# Fitting a minibinder to an Anaeromyxobacter cytochrome

The surface this binder covers on a c-type cytochrome from Anaeromyxobacter is a patch of helices and loops, with nonpolar side chains in the middle and lysines around the rim. The 63-residue minibinder meets it with its second and third helices and the loop between them.

Target sequence: MKRLALALALLATAAVARADEAPALFSQKCAVCHGKDGKGTPAGQKMGAKDLTALKLSHEDLVKDISNGQGKMPAFKGKLTDAQIESLAKYVKGGLK

Starting binder: MSLEEILEVPKKRKFKNSDEILSFAARFLVDYFDDNNGEMSDSELDERVEVFDKLIDELLKLQ

Here is the predicted structure of the unmutated complex.
Amino acid sequence: MKRLALALALLATAAVARADEAPALFSQKCAVCHGKDGKGTPAGQKMGAKDLTALKLSHEDLVKDISNGQGKMPAFKGKLTDAQIESLAKYVKGGLK
Amino acid sequence: MSLEEILEVPKKRKFKNSDEILSFAARFLVDYFDDNNGEMSDSELDERVEVFDKLIDELLKLQ
């Protein structure tokens, strides 16, 4: 009885942990070029990475750019799921928050 | 694959122009971080940025 209630509480905390995936995924896949703040690292800027905080792209355009690639940015379709790409586009559109 | 091995690959392969070099570096980065753990520490990320920036500098000298 008591151990079952504790197990349910642990499952709830695991669900909350899911909310951190966009920042973690961005740090893993994007930040080497774009920086954690989206302003671009030196390496990224040399490759044409723009300041993501100043972008005026729609959510749909961000999804397209992440999915298909843009210039020297590689395509993530097939590397990341559509849900992951959607989450990243939302994260960038929301100001990396 | 180690970061030293990543840095050696562009030195062995002849590229036609800087766009090819930079596209290779970007694709290599994506494959290098293709890990199912999903999370990288902030300090490890900073080290990767510095190494990658030096790689880009070396590649641009080949143009």

Structures are modeled, and every verdict on binding is a prediction drawn from them, not a measurement. Each design is built on and compared with the reference, the best design so far. Names like V32 denote target residues; binder residues go by position.

## The third helix and the loop before it

The first design swaps F to H at position 33, D to K at 34, F to K at 52 and L to W at 60. Predicted binding is sharply reduced, and no reliable complex emerges. The phenylalanine at 52 lies against V32, C33, A43 and M47, a nonpolar patch likely to resist lysine. The swap at 34 also reverses the charge that pairs with K29.

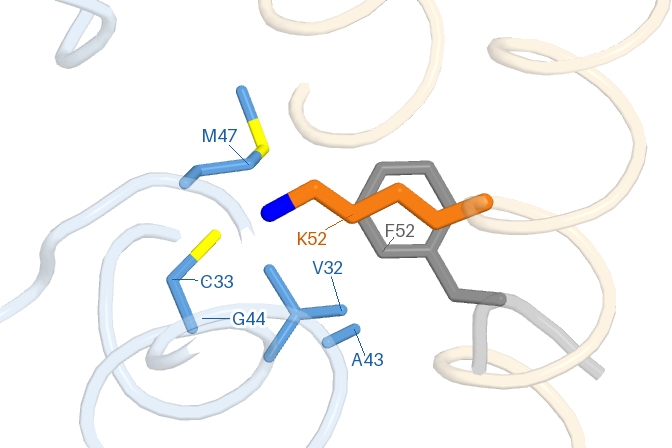
F to K at binder position 52 near V32, C33, A43 and M47, with the old side chain gray, the new one orange and target residues blue. In every panel, a dashed line is a polar contact in that particular model; a bond that most other predictions lack is treated as absent in the text.

Swapping E to R at position 39 and V to L at 49 is predicted to be deleterious. The binder's placement becomes uncertain. Position 39 only grazes the target, whereas the valine at 49 nestles against V32 and T41, where leucine may be too bulky.

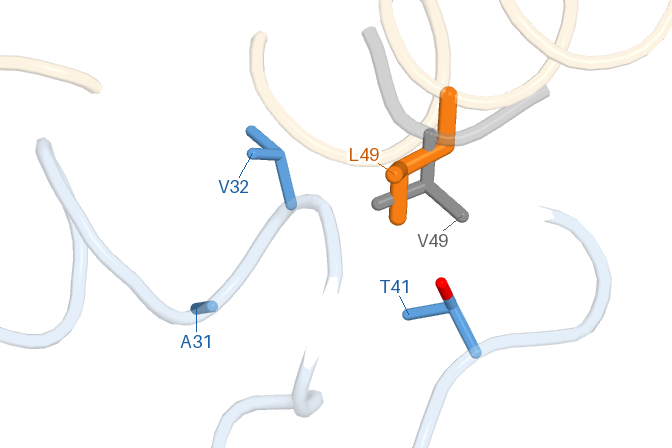
V to L at position 49, beside A31, V32 and T41.

With F to A at position 33 and M to I at 40, predicted binding is essentially unchanged. Position 33 is marginal before and after. Position 40 trades contact with Q28 for backbone hydrogen bonds to S27 and K36, with no evident net gain.

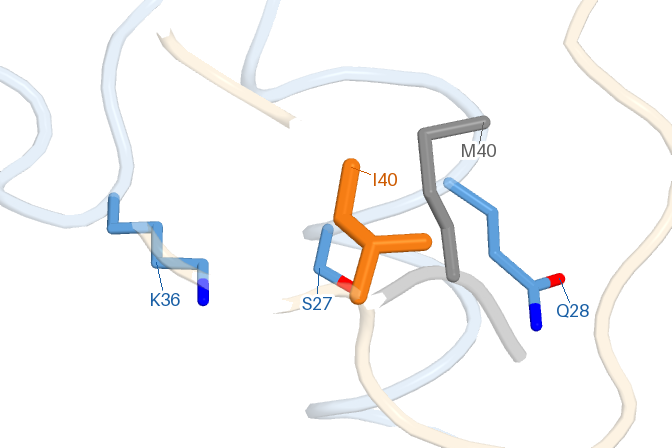
M to I at position 40, with S27, Q28 and K36.

F to T at position 33 with L to A at 60 is predicted to be neutral. Threonine rests on Q28, and position 60 stays clear of the target. A salt bridge gained at K36 may offset one lost at K29.

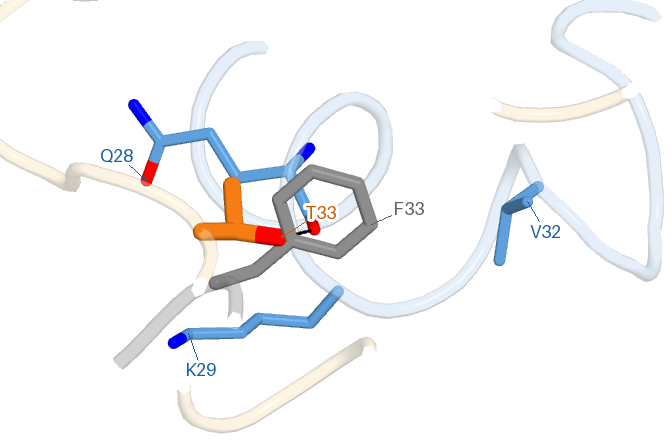
F to T at position 33, near Q28, K29 and V32.

The next design carries L to S at position 22, F to L at 33, G to S at 38 and D to E at 53. The predicted effect is negative, with no dependable pose. Serine offers little to replace leucine's contact with M47 and K72. Glutamate keeps the charge at 53, but its length could disturb the bonds to K46 and the A43 backbone.

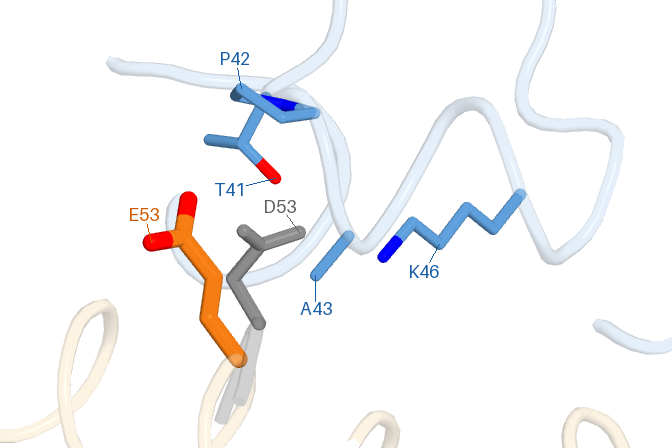
D to E at position 53, alongside P42, A43 and K46.

Together, D to W at position 31, D to E at 34, D to M at 42 and F to Q at 52 are predicted to diminish binding. The model cannot settle on a placement. The acids that pair with K79 and K36 are gone, and position 52 again offers a polar group to a nonpolar patch. Any of these could contribute.

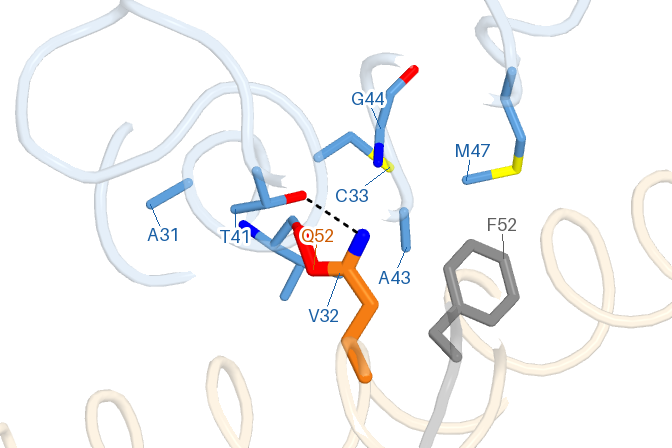
F to Q at position 52, among V32, C33, A43 and M47.

## Both helices and the lysine rim

A to P at position 26 plus L to F at 45 is predicted to be beneficial, and this design becomes the reference. Position 26 shifts from P74 toward M47 and K72, while the serine at 23 gains a hydrogen bond to K72. The new phenylalanine touches A31 and K36, giving up leucine's contacts with S27 and V32. The two rings may fit more snugly, though their contributions cannot be separated.

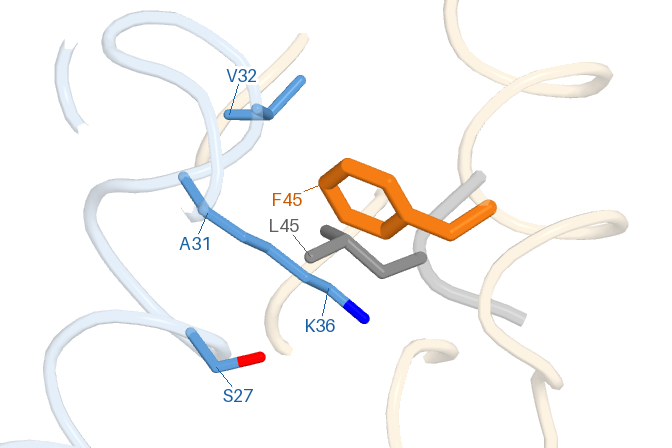
L to F at position 45, with S27, A31, V32 and K36.

On its own, R to H at position 27 improves predicted binding and is carried forward. Arginine touches P74 but brings its positive charge close to K79. The shorter, mostly uncharged histidine keeps the P74 contact and probably relieves that repulsion.

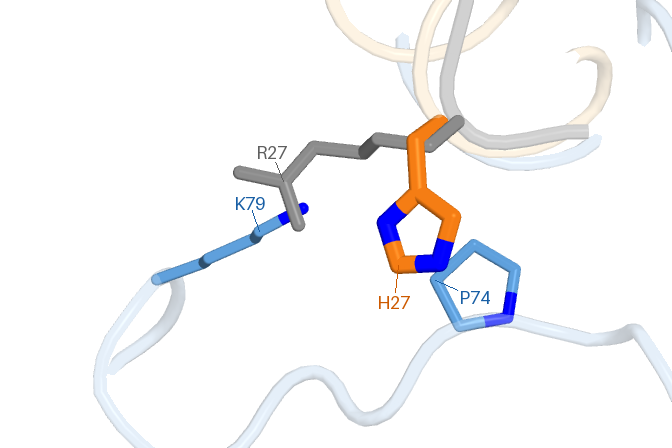
R to H at position 27, beside P74 and K79.

Combining P to A at position 10, H to K at 27, F to M at 33 and L to R at 60 has a strongly negative predicted effect. Position 10 remains off the interface, and 33 still meets V32. Lysine, however, only brushes P74, and the new arginine sits near K46, suggesting charge repulsion. A hydrogen bond from the binder's aspartate at 35 to S27 also disappears.

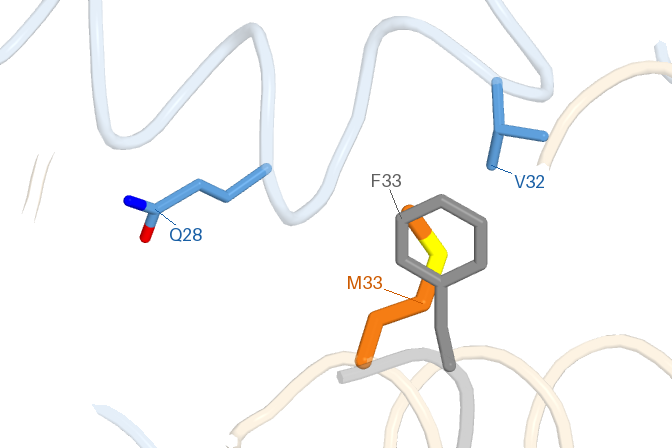
F to M at position 33 near Q28 and V32, with the old binder overlaid on the new pose.

Predicted binding falls steeply with P to S at position 26 and F to M at 45. Serine exchanges proline's contacts with M47, K72 and P74 for a hydrogen bond to the K72 backbone. Methionine keeps A31 and K36 and adds S27, but flexible or polar groups may substitute poorly for the rings. The bond from position 35 is lost again.

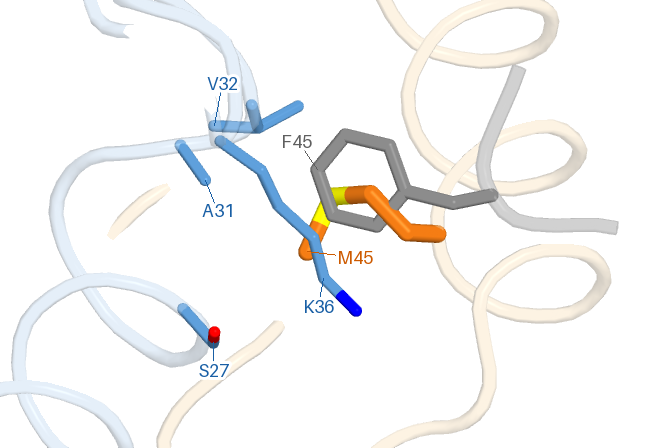
F to M at position 45, near S27, A31 and K36.

L to R at position 22 with A to V at 25 is predicted to be highly deleterious. Both positions still touch M47, but 22 lets go of K72, plausibly because arginine and lysine repel. Here too, position 35 loses its bond to S27.

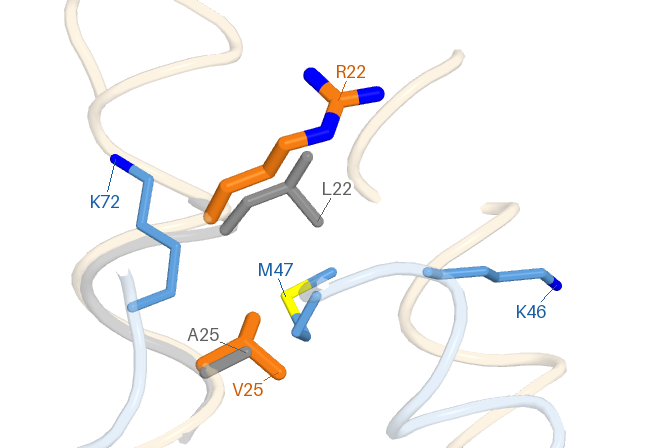
L to R at position 22 and A to V at 25, with K46, M47 and K72.

The single swap of K to P at position 14 greatly reduces predicted binding. Neither residue has a steady contact with the target, so direct contacts don't explain it. Proline may reshape this binder loop with effects farther away, as the bond between position 35 and S27 breaks once more.

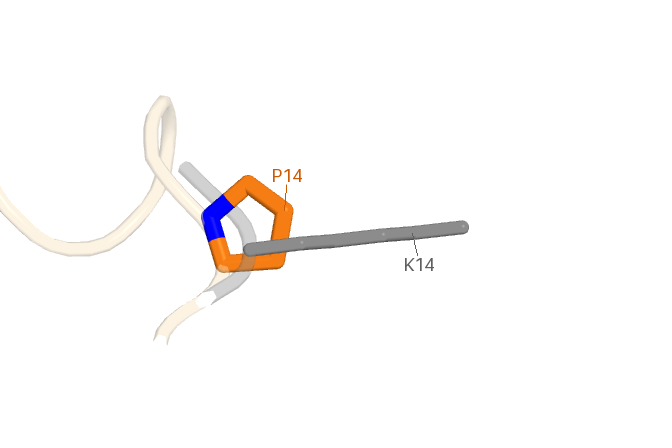
K to P at position 14, with no target residue close enough to draw.

Swapping S to A at position 23 and A to M at 25 is predicted to boost binding, giving a new reference. The hydrogen bond to K72 goes, and methionine only skims M47. The benefit may be indirect: both new residues favor helices, position 30 gains contact with P74, and position 56 with A43 and M47.

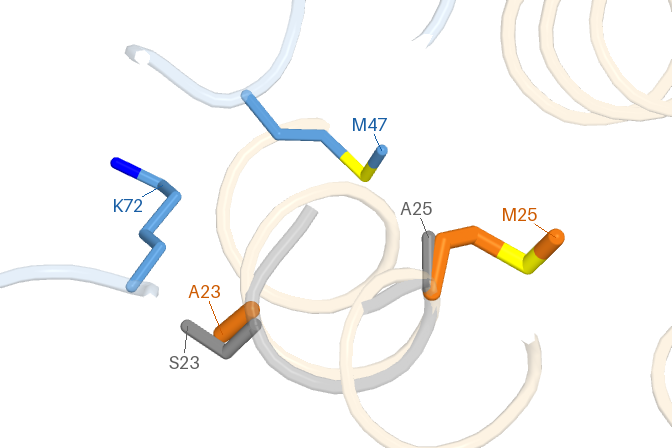
S to A at position 23 and A to M at 25, near M47 and K72.

## Around V32 and M47

For L to D at position 22 with F to T at 45, the predicted effect is severely negative. No trustworthy pose remains. Aspartate might seem a natural partner for K72, but leucine probably uses the lysine's nonpolar stem. Threonine likewise offers much less surface to A31 and K36 than phenylalanine does.

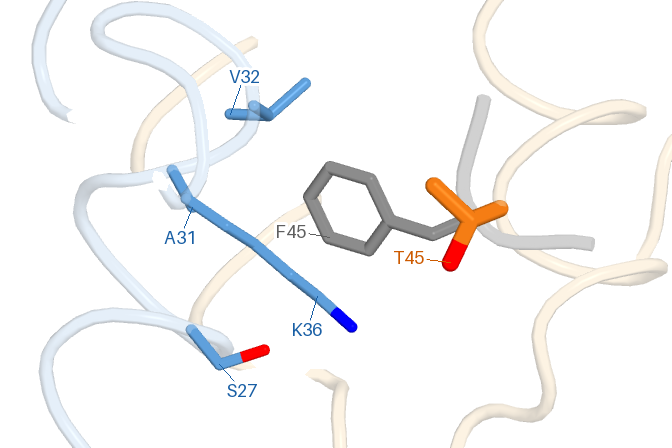
F to T at position 45 near A31 and K36, with the variant overlaid on the earlier design's pose.

F to E at position 45, alone, is predicted to diminish binding drastically. The complex is again unresolved. Although K36 is close, this site appears to need a broad nonpolar side chain more than an opposite charge.

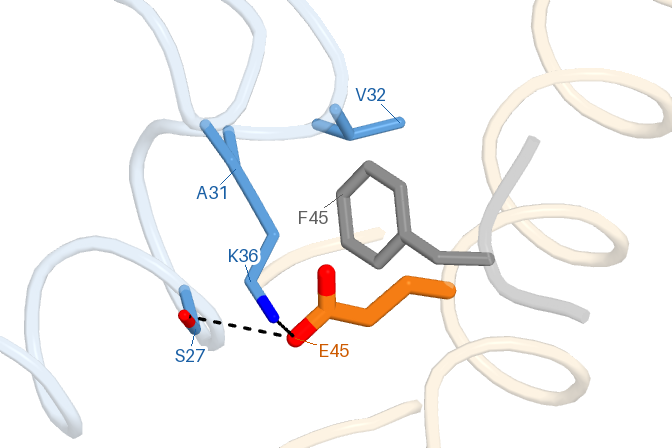
F to E at position 45, with A31, V32 and K36.

With H to F at position 27 and I to M at 56, predicted binding is much reduced. Position 27 still meets P74, and 56 adds K46 to its contacts with A43 and M47. Position 30 slips off P74, but that hardly accounts for so large a drop.

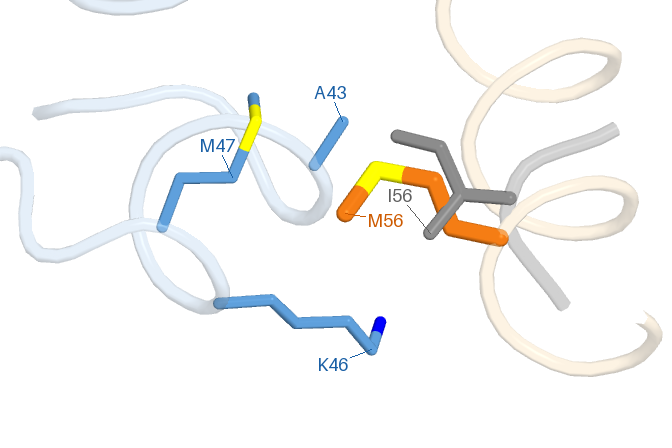
I to M at position 56, beside A43, K46 and M47.

F to A at position 33, now by itself, is predicted to be strongly deleterious. An earlier design containing this swap was neutral, but there the ring hardly reached the target. In this reference it lies on V32. Alanine keeps that contact yet presumably covers far less, so a position's importance can change as the interface shifts.

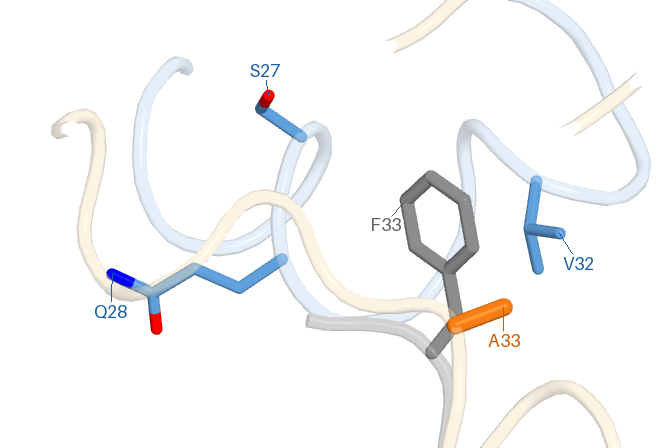
F to A at position 33, near S27, Q28 and V32.

Another design swaps E to D at position 20, I to V at 21, L to M at 29 and D to L at 53. The predicted effect is positive, and all four are kept. Positions 20 and 21 lie off the interface. Methionine at 29 adds A43 to its contacts with V32 and M47. Leucine at 53 gives up a salt bridge and a hydrogen bond to lie along P42, A43 and K46, while positions 45 and 52 gain V32. Broader nonpolar contact may outweigh the lost bonds, though no swap is isolated.

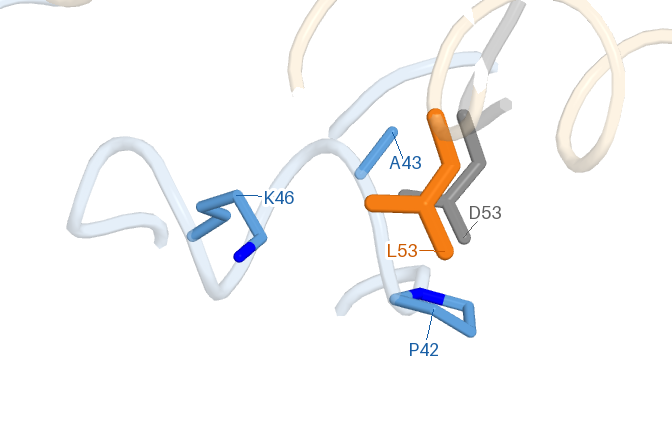
D to L at position 53, against P42, A43 and K46.

## What this surface asks of a binder

That design is the best overall, with a confidently modeled interface and predicted binding far better than at the start.

Its sequence: MSLEEILEVPKKRKFKNSDDVLAFMPHFMVDYFDDNNGEMSDSEFDERVEVFLKLIDELLKLQ

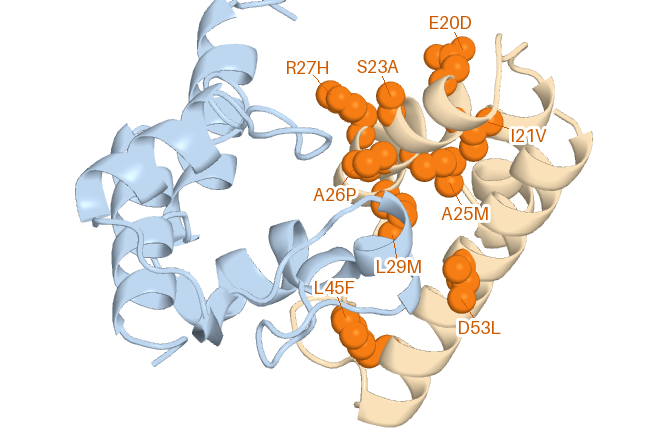
The whole final complex, with the target pale blue, the binder pale orange and side chains that differ from the start as orange spheres.

The predictions favor a nonpolar center. Phenylalanines at binder positions 33, 45 and 52 gather around V32, with direct single-swap support for 33 and 45. Methionine at 29, leucine at 53 and isoleucine at 56 cover the stretch around A43 and M47, and valine at 49 meets T41. On the side of K72 and P74, the favored set is leucine at 22, proline at 26 and histidine at 27.

At the rim, the best model pairs aspartates at 19, 31, 42 and 57 with K72, K79, K36 and K46, respectively, and preserves the hydrogen bond from 35 to S27. The predictions argue against positive charges near those lysines, polar replacements at 22, 45 or 52, and proline at 14. A nearby lysine does not always call for an acid: here it often appears to serve as a surface for a nonpolar side chain.